# Nanobody design against a Planctomycetota ribosome silencing factor

A lone tryptophan stood out at the binding site, on a strand of the ribosome silencing factor from Planctomycetota. The site also took in neighbouring strands, a helical face and the acidic end of the chain.

Target sequence: MPTMQQVSEIVDKVRTRLKDAESDGVYLKVVDERLDDDWLYIVVAPTRPGVRASDHARLMSRVERELRQQGDDKVLLVPAIED

Starting nanobody, numbered sequentially along the chain: QVQLVESGGGSVQAGGSLRLSCAASGYTVSTFLTAWFRQAPGKGDERVAVILPRLGSTNYADSVKGRFTISQDNAKNTVYLQMNSLKPEDTALYYCASIRYGSDGNLNINWGQGTQVTVSS

Structure prediction before any mutation:
């Protein structure tokens, strides 16, 4: 079970990676997170119109992979659904 | 009641193909993220494929790119994982999850129970 400090550190890693991706033209931000049954779900949403769905998916998968390589293997990024 | 039921697992020779199904009830698959995971004995979980809601963009783990395809049939409310060119290292319990974060801030998370895939050399 990750501690609250460990959760905060993982979320900060995600924020940093999303910020870095802005140089590649992909604009996502963290909008929520939830720890449930040992999994950390990090909710992301576009910060601008026109973010391509393929870039959205690629960036989320890349961030998850990089976190897994650092030992954070129970993290899933989830898109926010606009109503 | 929300349910996810996996099917299509089994035993196949290396080089063979299988198609896994993740049949959903109680929600519309196109409004959820669906992901396929696998767990081999003594190893951690690996997310092998994901399909995003609405436009259905996909992404894959490097270990399965070019061999596995995730797809969605909205009429049957089912997500598929087509697995081609199977290798012994693809042997695992495969399971699906569906996740939606709604505008009300609720996170809806559903896990299936899994279907075994065994690939013999």
């Amino acid at each position: 079970m990750p501690t609250m400090q460990q959760v905060s550190e993982i979320v900060d890693k995600v924020r940093t990676r999303l910020k870095d991706a802005e140089s590649d033209g992909v604009y996502l931000k963290v909008v929520d997170e939830r720890l449930d049954d040992d999994w950390l779900y990090i909710v992301v949403a576009p910060t601008r119109p026109g973010v391509r769905a393929s870039d959205h998916a690629r960036l989320m998968s890349r961030v998850e992979r990089e976190l897994r390589q650092q030992g954070d293997d129970k993290v899933l990024l989830v898109p926010a659904i606009e109503d | 009641q929300v349910q996810l039921v996996e099917s299509g697992g089994g035993s196949v020779q290396a080089g063979g193909s299988l198609r896994l199904s993740c049949a959903a009830s109680g929600y519309t698959v196109s409004t959820f993220l669906t992901a396929w995971f696998r767990q081999a004995p003594g190893k951690g979980d690996e997310r092998v494929a994901v399909i995003l809601p609405r436009l259905g963009s996909t992404n894959y783990a490097d270990s399965v790119k070019g061999r596995f395809t995730i797809s969605q049939d909205n009429a049957k409310n089912t997500v598929y994982l087509q697995m081609n060119s199977l290798k012994p290292e693809d042997t695992a319990l495969y399971y699906c999850a569906s996740i939606r974060y709604g505008s009300d801030g609720n996170l809806n998370i559903n896990w299936g129970q899994g279907t075994q895939v065994t690939v013999s050399s």

All structures and outcomes here were computed, and none was tested at the bench.

## 1. Positions 53, 99 and 109

The replacements were P to R at position 53, I to S at position 99 and I to T at position 109. Binder P53 had touched target P79 and I81, while the isoleucines covered target D36, Y41, L76 and V78. Predicted binding fell far behind that of the starting design. No reliable pose emerged, perhaps because all three nonpolar contacts had become polar or charged.

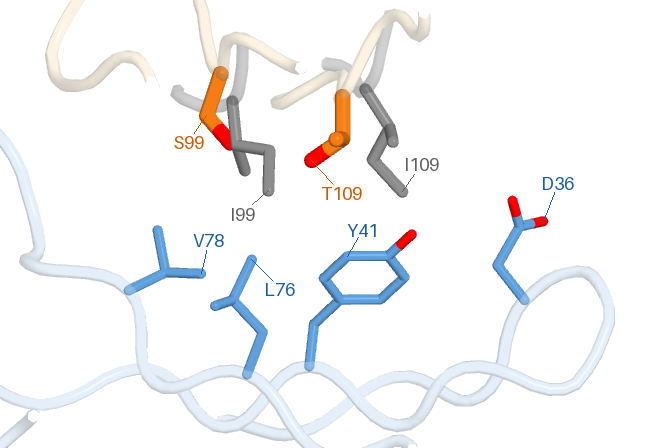
I to S at position 99 and I to T at position 109 on the earlier pose, with old side chains gray, new ones orange and target D36, Y41, L76 and V78 blue. These views use one predicted model apiece and draw its polar contacts as dashes; a bond that most other predictions lack is treated as absent in the text.

## 2. Position 108

N to T at position 108 altered a CDR3 residue with no lasting target contact. The modelled complex was about as stable as before, and the starting design was kept. Threonine also stayed out of the interface, which probably explained the indifference.

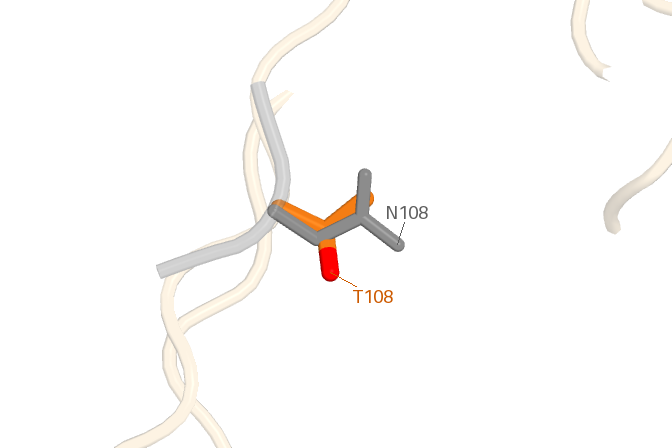
N to T at position 108, with no target residue near enough to draw.

## 3. Positions 31, 101 and 107

This mutant combined T to F at position 31, Y to D at position 101 and L to F at position 107. Binder T31 had grazed target I81, and L107 lay against target R34 and Y41. Binder Y101 had hydrogen-bonded to target D32, touched V43 and A80, and paired backbones with I81.

The complex was predicted to form far less readily, and its geometry was uncertain. An aspartate near target D32 could have caused repulsion, though it was not tested alone.

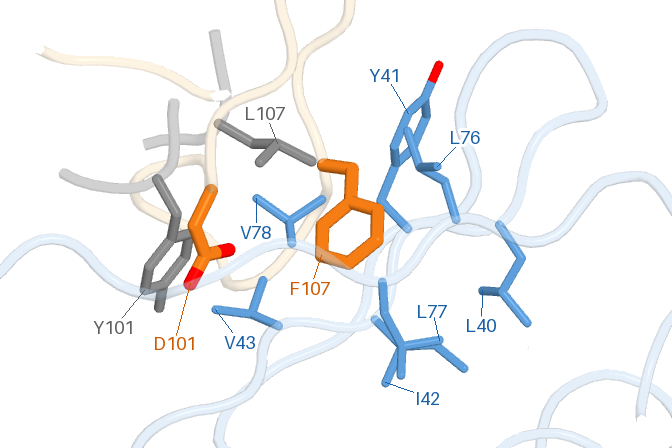
Y to D at position 101 and L to F at position 107 on the earlier pose, with target Y41, V43, L76 and V78.

## 4. Positions 52, 99 and 101

L to D at position 52 came with I to V at position 99 and Y to L at position 101. Binder L52 had rested on target H56, A57, M60 and P79, I99 on the target's strands, and Y101 beside target D32. The computed verdict was strongly destabilizing for binding. The nanobody could not be placed reliably; a charge on a largely nonpolar patch and the missing tyrosine hydroxyl were both plausible causes.

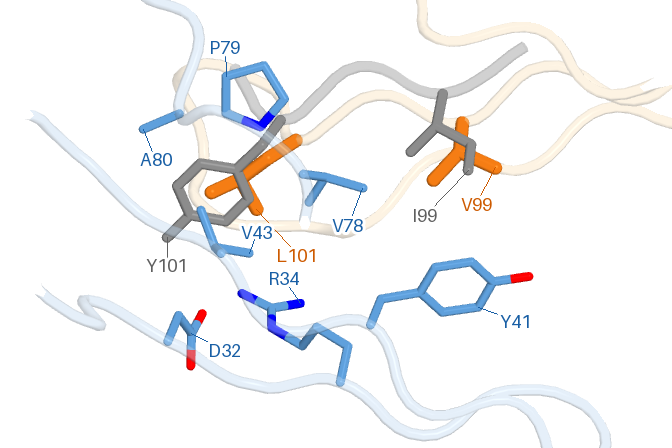
Y to L at position 101 and I to V at position 99, with target D32, Y41, V43 and V78.

## 5. Positions 31, 52 and 104

The replacements were T to S at position 31, L to S at position 52 and D to S at position 104. Only binder L52, lying between the target's helix and P79, had made substantial contact. Expected binding trailed the starting design badly, with no dependable pose. Serine may have been too small and polar to stand in for that leucine.

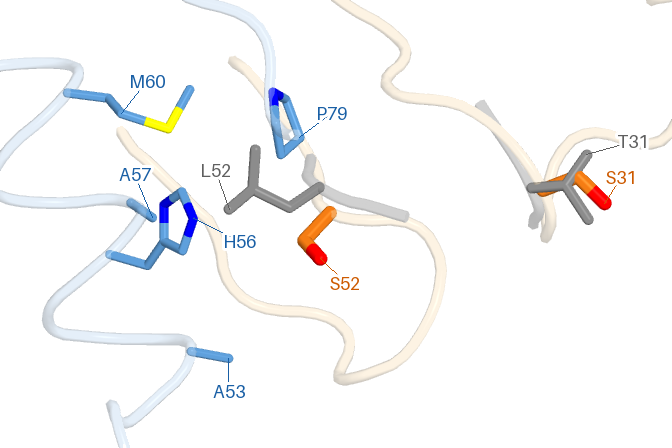
L to S at position 52 and T to S at position 31 on the earlier pose, with target H56, A57, M60 and P79.

## 6. Positions 31, 52 and 54

This mutant carried T to R at position 31, L to F at position 52 and R to S at position 54. Binder L52 had covered the patch around target M60, while T31 and R54 brushed target I81 and E82, respectively. Together the replacements stabilized the modelled complex, giving the best design so far.

Binder R31 formed a salt bridge with target D83, F52 lay on target A57, M60 and P79, and S54 skimmed target P79 and I81. Binder L33 and L55 gained contacts as P53 and S103 lost theirs. The ring may have filled the nonpolar patch better, but its share was not isolated.

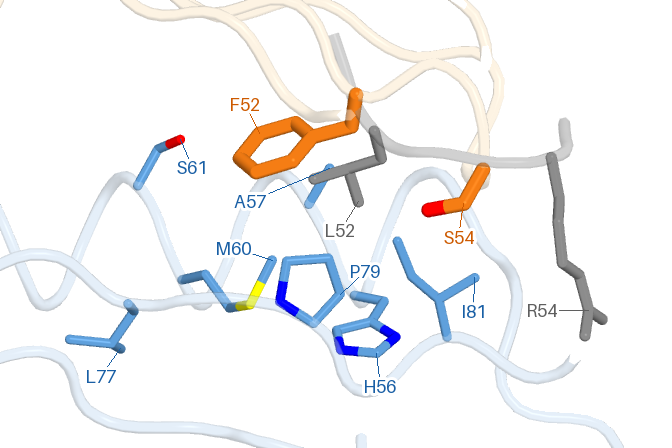
L to F at position 52 and R to S at position 54, with target A57, M60, P79 and I81.

## 7. Position 52

F to Y at position 52 added a hydroxyl to the CDR2 ring touching target A57, M60 and P79. The complex was predicted to form more readily, and this became the best design so far.

Tyrosine kept target M60 and P79. Binder N59 gained a hydrogen bond to target E64 and binder R47 met target W39, although binder W111 let go of target W39 and Y41. Tyrosine probably suited a nonpolar patch with a polar rim, though the hydroxyl had no clear partner in this model.

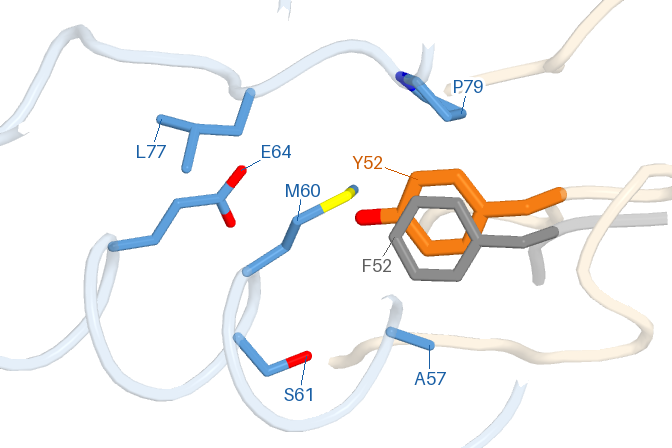
F to Y at position 52, with target M60, S61, E64 and P79.

## 8. Position 107

L to Y at position 107 changed a residue that touched target R34 and Y41 and hydrogen-bonded to R34 through its backbone. The prediction was a large loss for binding. Tyrosine retained both neighbours but lacked the hydrogen bond, and binder D104 approached the like-charged target D83. The bulkier ring may have displaced CDR3.

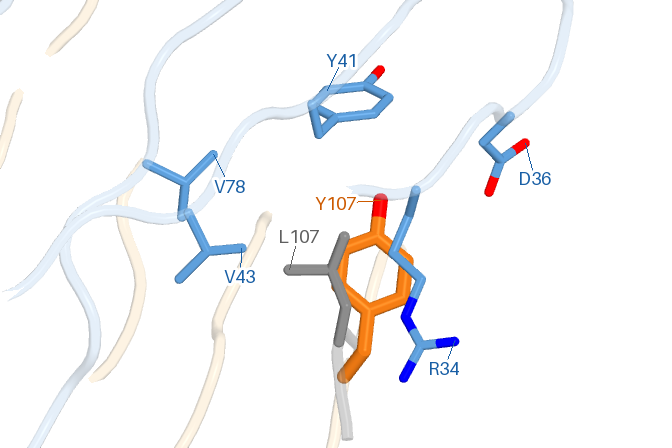
L to Y at position 107, with target R34, D36 and Y41.

## 9. Position 55

L to I at position 55 reshaped a CDR2 side chain spanning target A53, H56, A57, M60 and P79. Computed binding lagged far behind the best design so far. Isoleucine reached only target H56 and A57, suggesting that branching nearer the backbone fitted poorly against the helix.

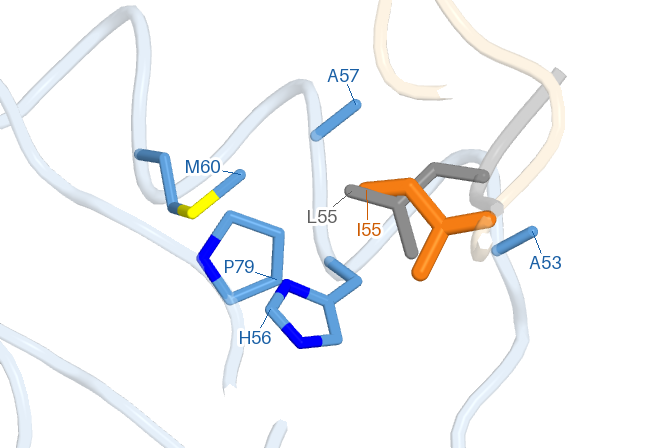
L to I at position 55, with target A53, H56, A57, M60 and P79.

## 10. Positions 101, 105 and 107

Y to G at position 101 joined G to E at position 105 and L to Y at position 107. Binder Y101 had engaged target D32, V43 and A80, G105 grazed target D32, and L107 met target R34 and Y41. The modelled complex was greatly destabilized and had no trustworthy pose. Tyrosine at 107 had already fared badly alone; removing the ring at 101 and adding an acid near target D32 probably compounded that.

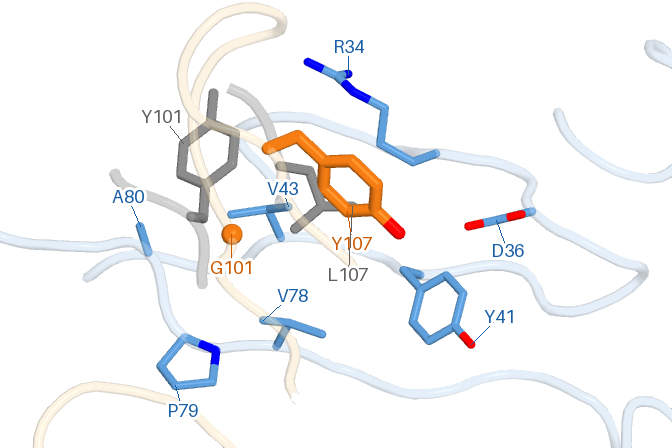
Y to G at position 101 and L to Y at position 107, with target R34, Y41, V43 and A80.

## 11. Positions 59, 100 and 109

The replacements were N to R at position 59, R to Y at position 100 and I to Y at position 109. Binder N59 had hydrogen-bonded to target S61 and E64, R100 formed a salt bridge with target D83, and I109 touched target D36 and Y41. The complex was expected to form much less readily. Its arrangement was unresolved, leaving the forfeited salt bridge and crowding as possible reasons.

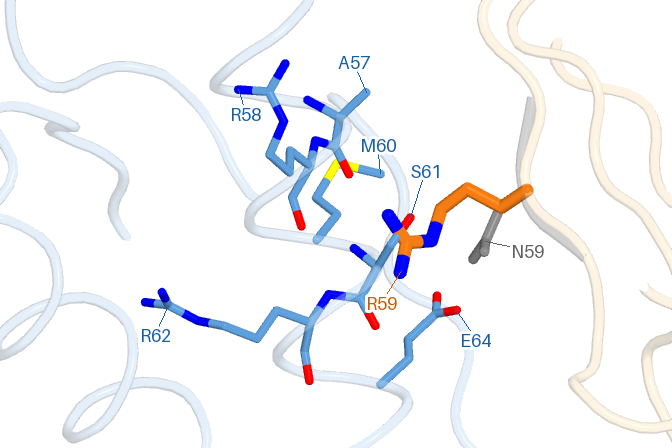
N to R at position 59 on the earlier pose, with target R58, S61, R62 and E64.

## 12. Positions 54, 55 and 109

S to Y at position 54 accompanied L to R at position 55 and I to F at position 109. Binder S54 had touched target I81, L55 the target's helix and P79, and I109 target D36 and Y41. The set was predicted to be very unfavourable for binding.

The new tyrosine touched target A53, the arginine only target S54, and the phenylalanine only target Y41. Binder Y52 took over the hydrogen bond to target E64 from binder N59. Losing the leucine's nonpolar fit may have contributed.

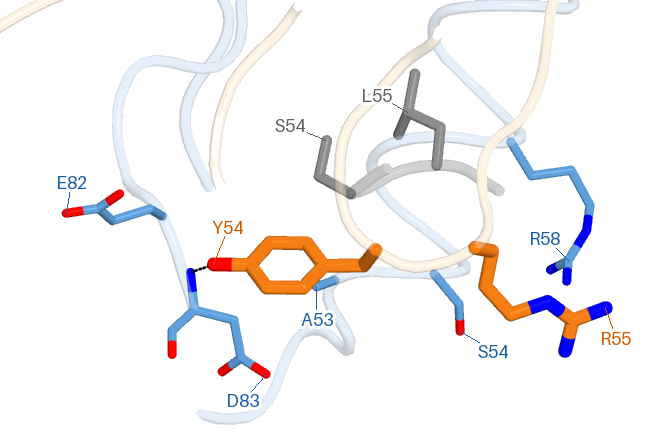
L to R at position 55 and S to Y at position 54, with the old binder laid onto the new pose beside target A53, S54 and R58.

## 13. Position 107

L to D at position 107 put a charge where leucine had leaned on target R34 and Y41. Predicted binding was far below that of the best design so far. Aspartate held no lasting contact, even with the arginine, and the pose shifted. This spot apparently called for nonpolar packing more than an opposite charge.

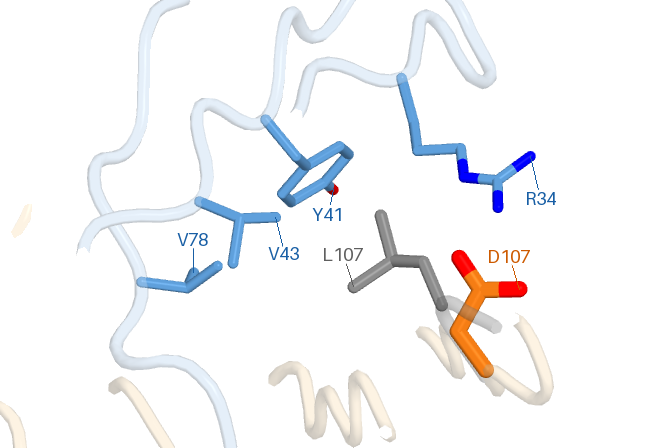
L to D at position 107, with target R34, Y41, V43 and V78.

## 14. Positions 52, 59 and 107

This mutant had Y to W at position 52, N to T at position 59 and L to V at position 107. The old residues had contacted target M60 and P79, S61 and E64, and R34 and Y41, respectively. The combination sharply destabilized the computed complex.

Tryptophan still covered the patch, but threonine lost target E64 and valine lost target Y41. Their shorter reach may have mattered, so tryptophan could not be judged separately.

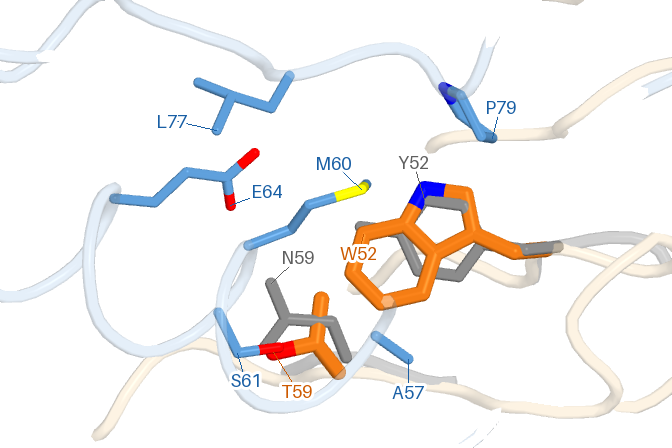
Y to W at position 52 and N to T at position 59, with target M60, S61, E64 and P79.

## 15. Positions 33, 105 and 107

L to W at position 33 came with G to H at position 105 and L to I at position 107. Binder L33 had touched target V78, G105 skimmed target D32, and L107 lay on target R34 and Y41. In the prediction, the complex formed far less readily. Yet tryptophan added target L76 and P79, isoleucine added target E33 and V43, and histidine still skimmed D32. The contacts did not explain the loss.

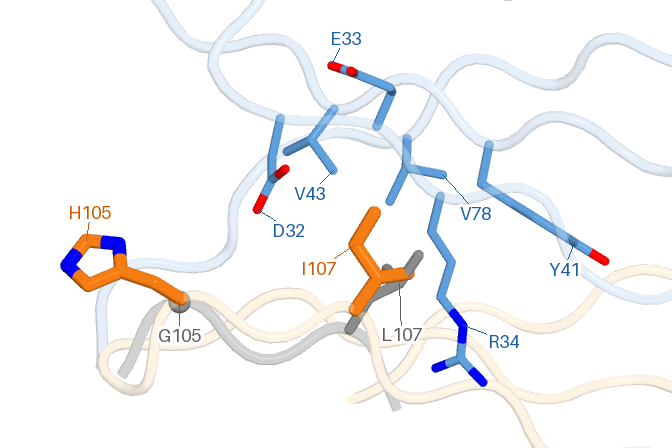
L to I at position 107 and G to H at position 105, with target D32, E33, R34, Y41 and V43.

## 16. Positions 31, 104 and 106

The replacements were R to S at position 31, D to S at position 104 and N to I at position 106. Binder R31 had formed a salt bridge with target D83; the other two had no regular partner. The computed verdict was stabilizing, and this mutant became the best design so far.

None of the new residues held a target contact. Binder Y52 regained target A57 and binder P53 regained target P79 and I81, while binder S54 left target I81 and binder L55 left target H56 and A57. The benefit was probably indirect, through loop shape or the removal of an acid near the target's acidic tail.

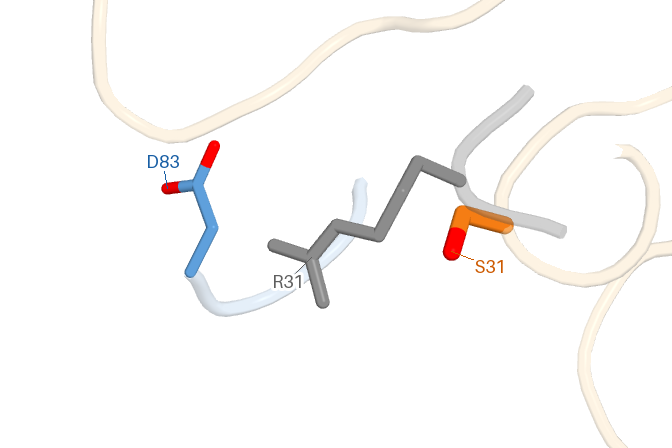
R to S at position 31, with target D83.

## 17. Position 101

Y to R at position 101 replaced the residue that touched target V43 and A80 and hydrogen-bonded to target D32 and the I81 backbone. Modelled binding fell far short of the best design so far, and no credible pose was found. A positive charge near target D32 apparently could not substitute for the ring and its hydroxyl.

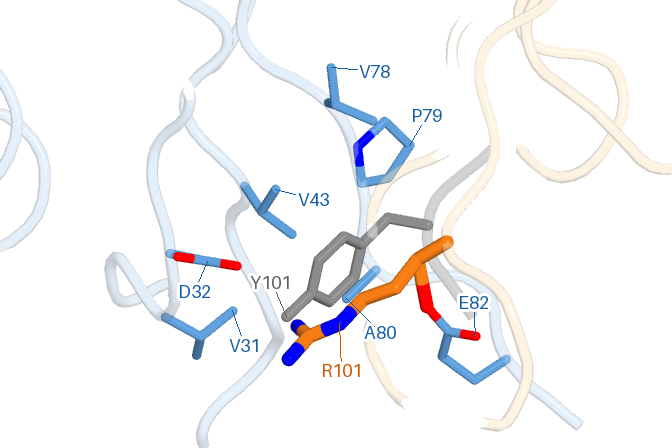
Y to R at position 101, with target D32, V43 and A80.

## The resulting design and what the target favoured

Mutant 16 was best overall, with predicted binding far better than the start and a confidently modelled interface. Its accumulated replacements were S31, Y52, S54, S104 and I106.

Final sequence: QVQLVESGGGSVQAGGSLRLSCAASGYTVSSFLTAWFRQAPGKGDERVAVIYPSLGSTNYADSVKGRFTISQDNAKNTVYLQMNSLKPEDTALYYCASIRYGSSGILNINWGQGTQVTVSS

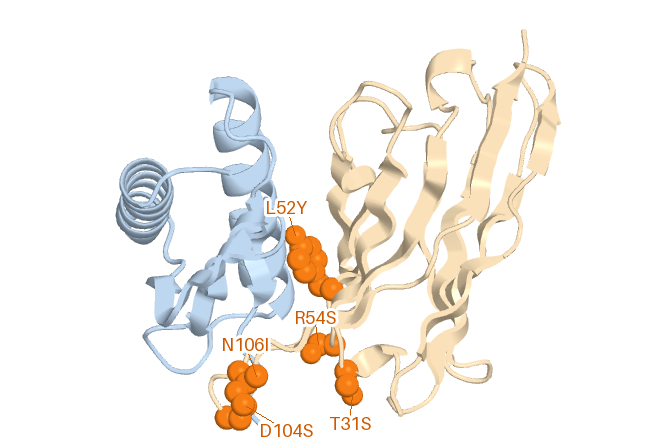
The whole final complex, with the target pale blue, the binder pale orange and side chains differing from the start as orange spheres.

Along the helix, the predictions favoured tyrosine at binder position 52, where its ring covered target A57, M60 and P79 and it finally hydrogen-bonded to target S61. They preferred leucine to isoleucine at binder position 55. Binder N59 supplied hydrogen bonds to target S61 and E64, and framework R47 a salt bridge to E64.

Across the strands, they favoured tyrosine at binder position 101, against target D32, V43 and A80, and leucine at 107, against target R34 and Y41. Binder I99 and I109 flanked target Y41, L33 met target V78, and R100 paired with target D83, though these were only changed in combinations. Binder F37, D45 and R47 surrounded target W39 and were never varied.

The predictions argued against trading nonpolar contacts for small polar or charged side chains, or adding a charge merely because its opposite lay nearby. Extra contacts were no guarantee of better predicted binding, and the salt bridge from binder position 31 appeared dispensable.